Scientist: A methionine grouped with two histidines and a second methionine marks this site on the copper chaperone PCu(A)C from a Moraxellaceae bacterium.

The target sequence is: MTGGMMGFKRGMWMLVMLLPLSVQAAGNDVPPVQVMSAWVPEPPSVSRNAAAYVTVLGGGQNDILLGATSPVAEVVELHETSVAGGVLRMRPVATLPVSARQRIEFSPGGLHFMLINLSKPLRVGEKVPLELRFEKSGRIRTEAEVRSLPPAPAAGAEDMHHHSHH

The starting minibinder is: EEEEEERRRRDLYARVIIRPLPGSDLLEITIILTDENGENTLTVYINRDLSPEDILRIILTYVKLFAAPFMEPGDALPITIEIEEE

How do they fit together?

Colleague: The structures and effects on binding are all predictions, not measurements, and may be mistaken. The binder's helix lies across target Tyr53, Pro108 and Leu149, while its fourth strand pairs with the target backbone from Gly86 to Met90.

Scientist: The first round brings p.Thr61Arg, p.Ala76Val and p.Leu77Ala to the binder. What happens?

Colleague: The modelled interface deteriorates, so the starting design stays. Helix residue Arg61 rests against target Pro108, which threonine only grazes, and strand residue Val76 adds target Val87. Ala77 keeps the backbone hydrogen bond to target Leu88 but loses leucine's packing. Alanine may support the strand less well, though the replacements cannot be separated.

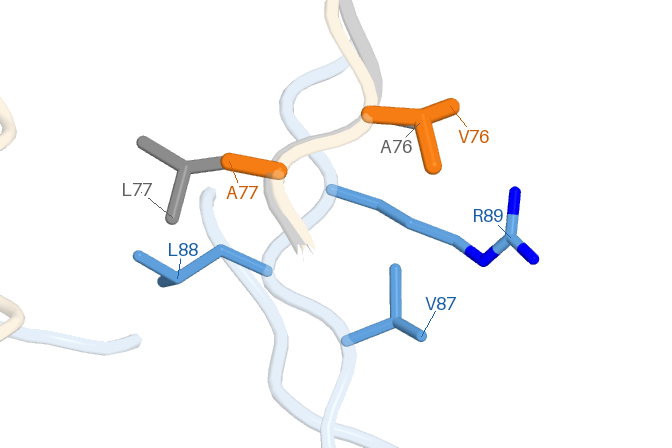
Binder p.Leu77Ala and p.Ala76Val near target Val87, Leu88 and Arg89, with old side chains gray, new ones orange and target residues blue. Here and below, any dashes link polar atoms that lie close in one sampled model; a bond that most other predictions lack is treated as absent in the text.

Scientist: What about p.Leu50Phe, p.Ala68Leu and p.Pro78Glu?

Colleague: That set is predicted to be deleterious and is dropped. On the helix, Leu68 reaches target Thr81, Met90 and His112, where alanine makes little contact, and loop residue Phe50 finds target Pro153. However, binder Met71 loses target Arg89, and Glu78 only skims target Gly86. Leucine might be too bulky here, or the strand may miss proline's rigidity.

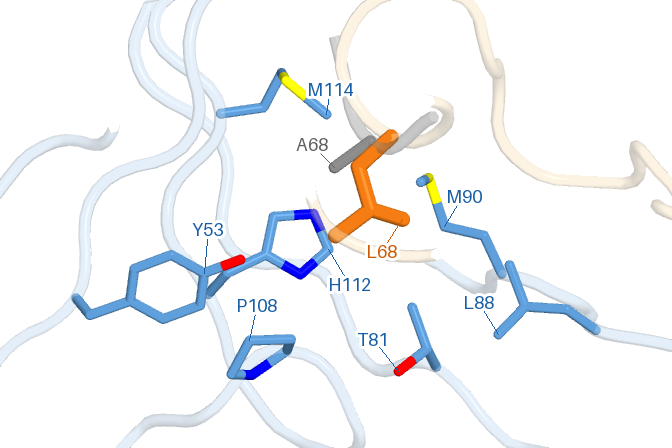
Binder p.Ala68Leu among target Thr81, Met90, His112 and Met114.

Scientist: And p.Leu65Gly, p.Glu72Leu and p.Leu77Asn?

Colleague: The modelled interface deteriorates sharply, and the binder cannot be placed reliably. In the starting design, which stays, Leu65 lies against target Trp39, Tyr53, Pro108, Leu149 and Pro150. Glycine would leave that nonpolar patch uncovered and could loosen the helix, while Asn77 would put a polar group beside target Leu88. Both explanations are inferences from the old contacts.

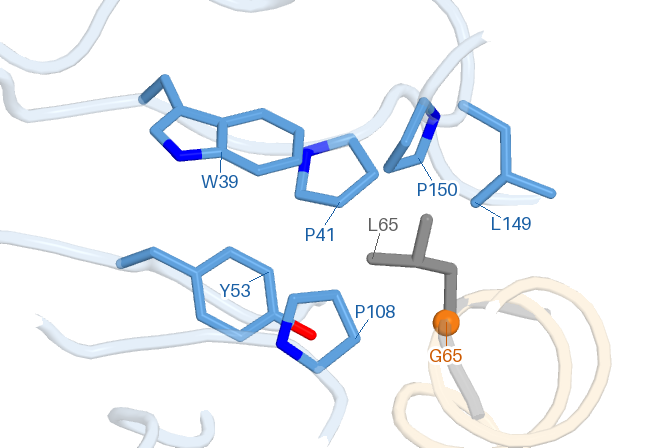
Binder p.Leu65Gly with target Trp39, Tyr53, Pro108 and Leu149.

Scientist: How do p.Glu39Ser, p.Ala68Val and p.Leu77Val fare?

Colleague: The modelled interface improves, making this the best design so far. Val68 settles against target Met90, His112 and Met114, which alanine hardly reaches. Val77 keeps the backbone bond to target Leu88 without leucine's packing, and position 39 stays out of contact. Binder Pro69 gains a backbone hydrogen bond to target Ser47, and binder Lys64 trades target Leu88 for Val83. Compact valine plausibly fills the space at 68 and suits the strand at 77, but neither is tested alone. All three carry forward.

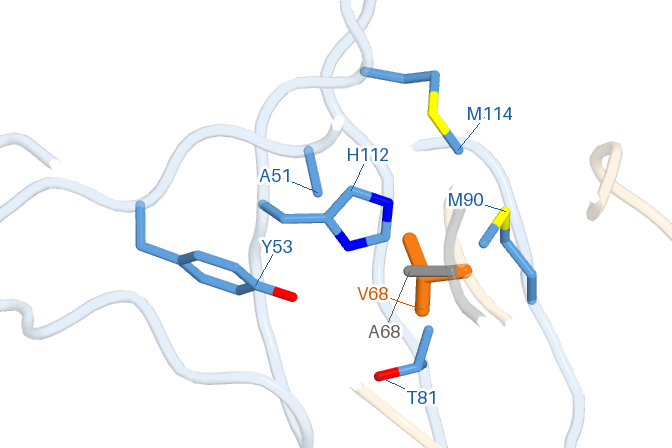
Binder p.Ala68Val facing target Met90, His112 and Met114.

Scientist: On that background, what do p.Lys64Arg, p.Pro69Lys and p.Ile79Met do?

Colleague: They are predicted to be strongly deleterious, leaving no trustworthy arrangement of the complex. In the best design so far, Pro69 meets target Pro44 and its backbone bonds to target Ser47 and Asn49, Lys64 lies along target Val83, Pro108 and Gly109, and Ile79 pairs with target Gly86. Losing proline's ring may disturb the end of the helix, although the other replacements could contribute.

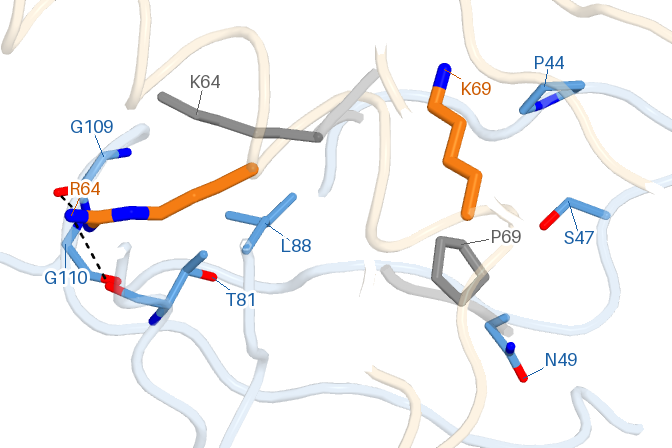
Binder p.Lys64Arg and p.Pro69Lys with target Pro44, Ser47, Asn49, Leu88 and Gly109.

Scientist: What follows from p.Tyr45Trp and p.Leu50Lys?

Colleague: The pair is predicted to be neutral and is not kept. In the third strand, Trp45 leans on target His161, whereas tyrosine only brushes that tail of the target. Lys50 finds no lasting partner, and the leucine it replaces has little contact to lose.

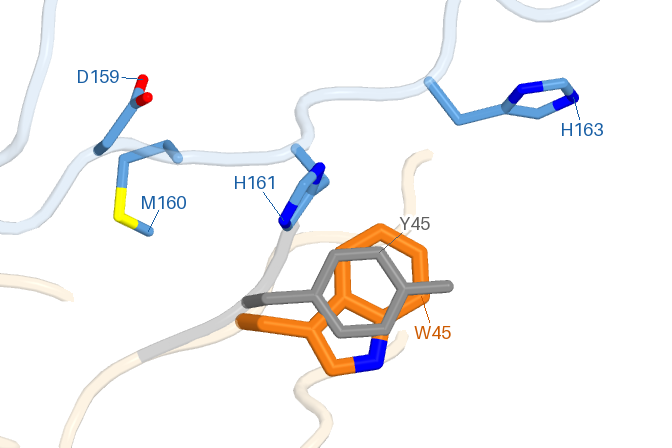
Binder p.Tyr45Trp beside target Met160, His161 and His163.

Scientist: And p.Glu5Arg, p.Arg19Lys and p.Thr41Val?

Colleague: The modelled interface is essentially unchanged, so none is adopted. These positions, in a loop and the first and third strands, make no consistent contact with the target before or after, which probably explains why even a charge reversal passes unnoticed.

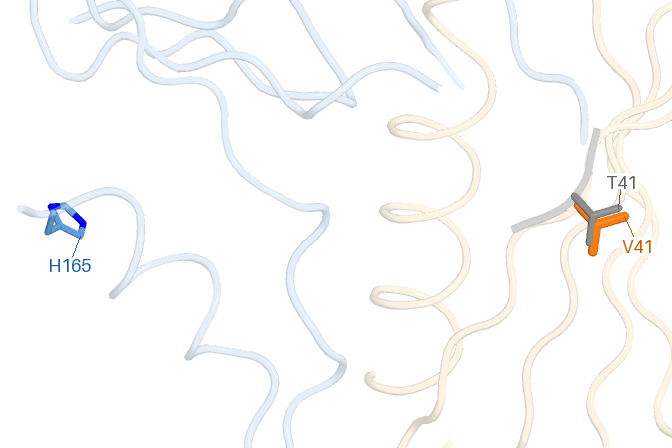
Binder p.Thr41Val with target His165.

Scientist: The next round has p.Leu26Tyr and p.Thr41Ser. What is the result?

Colleague: It is predicted to be neutral, and the best design so far stands. Tyr26, in the second strand, makes a new contact with target Pro153, while Ser41 stays unengaged. Binder Asp75 gains a backbone bond to target Met90, but packing on target Ala152 and Val83 is lost, so the changes may cancel.

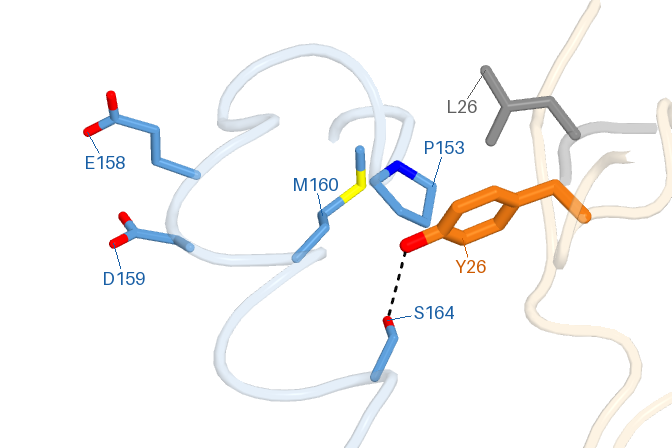
Binder p.Leu26Tyr near target Pro153, Asp159 and Met160.

Scientist: What about p.Thr41Val with p.Lys64Ile?

Colleague: This pair is predicted to be beneficial, and both enter the best design so far. Ile64 keeps lysine's contacts with target Val83 and Pro108 and exchanges Gly109 for Leu88. Binder Thr61 also settles on target Pro108, though binder Tyr62 loses its hydrogen bond to target Pro150. Val41 has no steady partner and also appears in a neutral round, so the likelier cause is isoleucine, which replaces a charged residue among nonpolar neighbours.

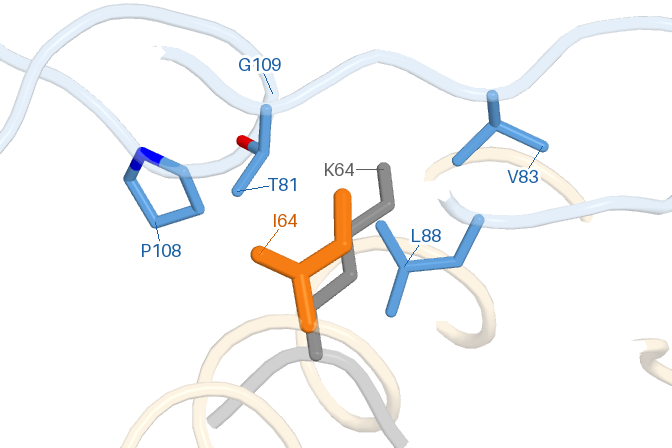
Binder p.Lys64Ile among target Val83, Leu88 and Pro108.

Scientist: From there, what do p.Pro69Arg and p.Val77Gln give?

Colleague: A large deterioration of the modelled interface, so both are discarded. The binder sits differently: Arg69 has none of proline's contacts with target Pro44, Ser47 and Asn49, and Gln77 pairs with target Met90 instead of Leu88. Either replacement could be behind the altered strand pairing.

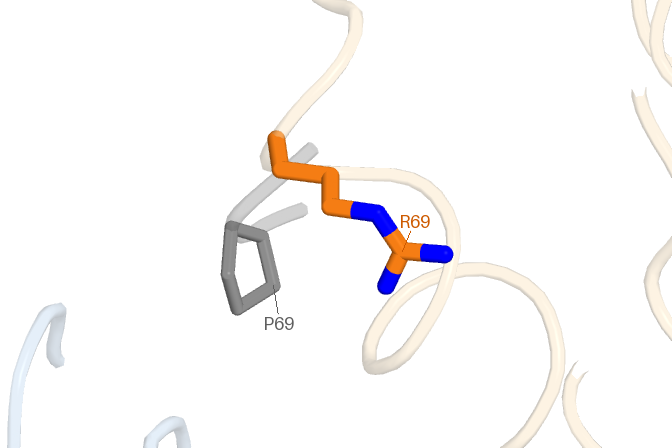
Binder p.Pro69Arg, with the old binder laid onto the new pose and no target residue near enough to draw.

Scientist: How about p.Phe66Met and p.Glu72Trp?

Colleague: The modelled interface holds about level, and neither is retained. The binder shifts, with loop residue Trp72 reaching target Ile116, while helix residue Met66 gives up phenylalanine's contact with target Pro44. Binder Pro69 also loses its bond to target Asn49. The new nonpolar contact may merely offset those losses.

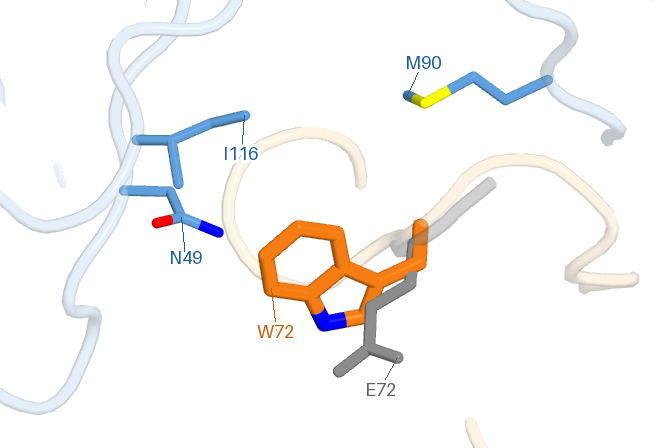
Binder p.Glu72Trp near target Asn49, Met90 and Ile116.

Scientist: And p.Asp75Tyr with p.Pro78Phe, both in the fourth strand?

Colleague: They are predicted to be deleterious and are set aside. Phe78 lies against target Val87, which proline only grazes, and Tyr75 stays as loosely engaged as aspartate. The binder shifts, and its Gly74 loses the backbone bond to target Met90. That suggests extra side-chain packing does not make up for disturbed strand pairing.

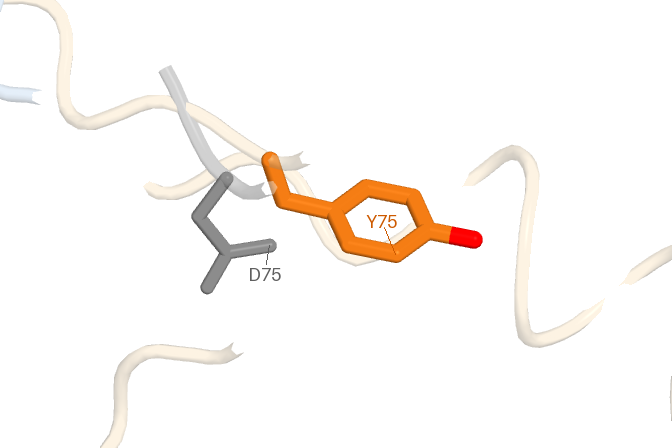
Binder p.Asp75Tyr, with no target residue close enough to show.

Scientist: What comes of p.Tyr62Gln, p.Leu65Ile and p.Pro73Ala?

Colleague: Their combined effect is predicted to be neutral, so nothing carries over. Gln62 still meets target Pro150. Ile65 loses target Tyr53 but holds Pro41, Pro108 and Leu149, and loop residue Ala73 loses target His79 but holds Pro92. Isoleucine apparently covers enough of the nonpolar patch, and a new backbone bond from binder Asp75 to target Met90 may compensate.

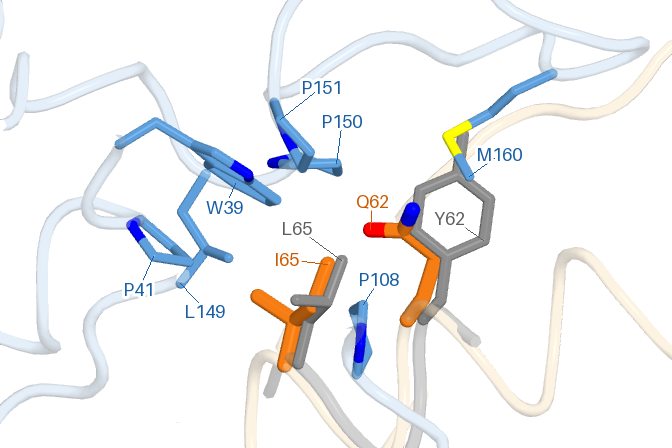
Binder p.Leu65Ile and p.Tyr62Gln with target Pro41, Pro108, Leu149 and Pro150.

Scientist: And p.Leu65Phe together with p.Pro69Arg?

Colleague: The modelled interface deteriorates severely, and the pair is rejected. Phe65 keeps leucine's partners and adds target Trp39. Arg69 still touches target Pro44 but lacks the backbone bonds to Ser47 and Asn49, and as the binder shifts, its Phe70 leaves target Val46 and Ser47. Every round replacing Pro69 fares very poorly, which implicates that change, although it never occurs alone.

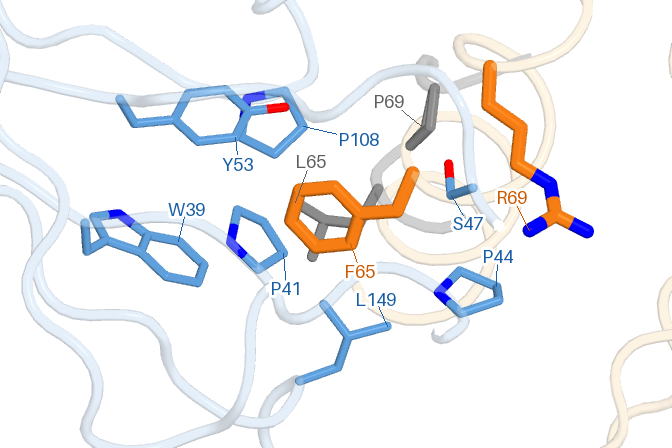
Binder p.Leu65Phe and p.Pro69Arg with target Trp39, Pro44, Ser47 and Tyr53.

Scientist: What do p.Val44Pro and p.Thr61Ser change?

Colleague: Very little: they are predicted to be neutral and are not kept. The binder's new third-strand proline reaches target Pro150, where valine has no lasting contact. Ser61 meets target Pro108 as threonine does, suggesting that threonine's methyl group is dispensable.

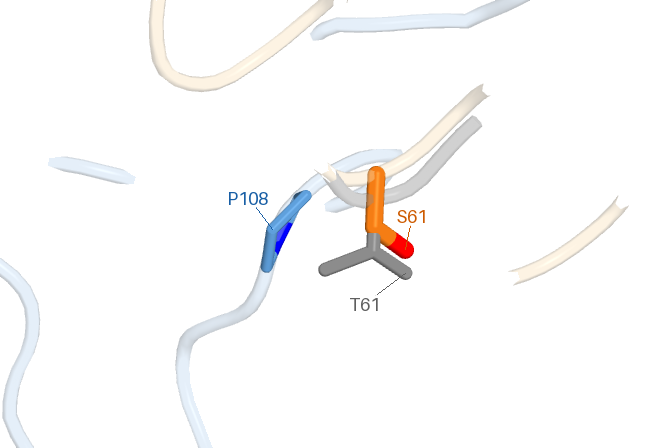
Binder p.Thr61Ser beside target Pro108.

Scientist: How do p.Asn40Ala, p.Leu65Met and p.Phe70Tyr compare?

Colleague: The modelled interface neither improves nor deteriorates appreciably, so the best design so far remains. Met65 swaps target Tyr53 for Trp39 while keeping Pro41, Pro108 and Leu149, as might be expected of a flexible nonpolar chain. Tyr70 retains target Pro44 but loses Val46 and Ser47, and Ala40 gives up only a glancing contact with target Val46.

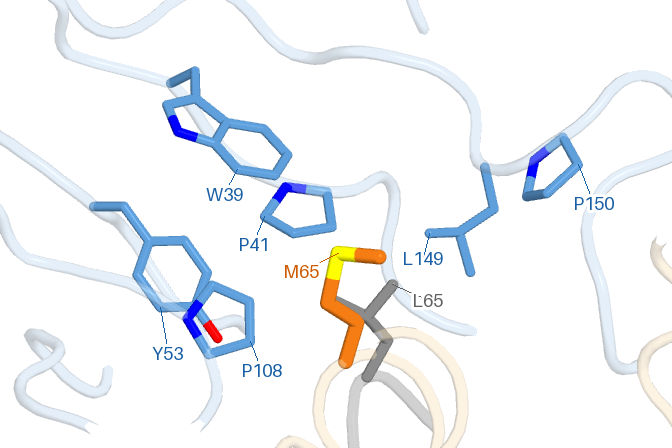
Binder p.Leu65Met among target Trp39, Pro41, Tyr53, Pro108 and Leu149.

Scientist: And p.Phe66His with p.Val77Ile?

Colleague: That round is predicted to be neutral, and neither is adopted. His66 loses phenylalanine's contact with target Pro44. Ile77 keeps the backbone bond to target Leu88 and adds side-chain contact with it. Like valine, isoleucine branches next to the backbone, a shape that generally suits strands.

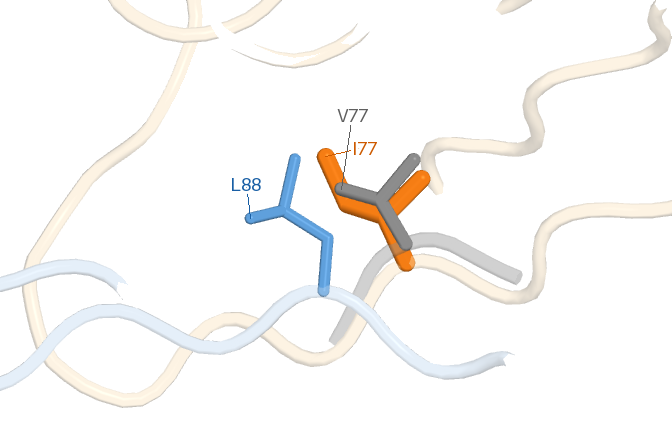
Binder p.Val77Ile beside target Leu88.

Scientist: Which design comes out best overall?

Colleague: The one carrying p.Glu39Ser, p.Thr41Val, p.Lys64Ile, p.Ala68Val and p.Leu77Val. Its modelled interface improves on the start and is predicted with confidence.

Its sequence is: EEEEEERRRRDLYARVIIRPLPGSDLLEITIILTDENGSNVLTVYINRDLSPEDILRIILTYVILFAVPFMEPGDAVPITIEIEEE

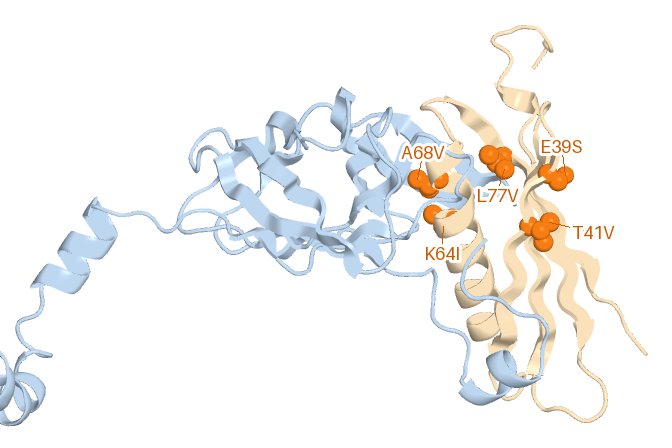
The whole final complex, with the target pale blue, the binder pale orange and side chains that differ from the start as orange spheres.

Scientist: So what does this target want from a binder?

Colleague: The predictions favor a nonpolar helix face next to a paired strand, though individual preferences are inferred from grouped replacements. On the helix, they favor isoleucine at 64 against target Val83, Leu88 and Pro108, and compact valine at 68 against target Met90, His112 and Met114. Position 65 accepts leucine, isoleucine or methionine over target Pro41, Pro108 and Leu149. Proline at 69, followed by an aromatic residue, suits the target's stretch from Pro44 to Asn49.

In the strand, they favor backbone bonds from binder positions 74, 77 and 79 to target Met90, Leu88 and Gly86, with valine or isoleucine at 77. Added contacts with the target's tail bring no clear predicted gain. The changes to avoid, each seen only in deleterious combinations, include replacing Pro69 or Pro78, glycine or phenylalanine at 65, leucine at 68, and alanine or a polar amide at 77.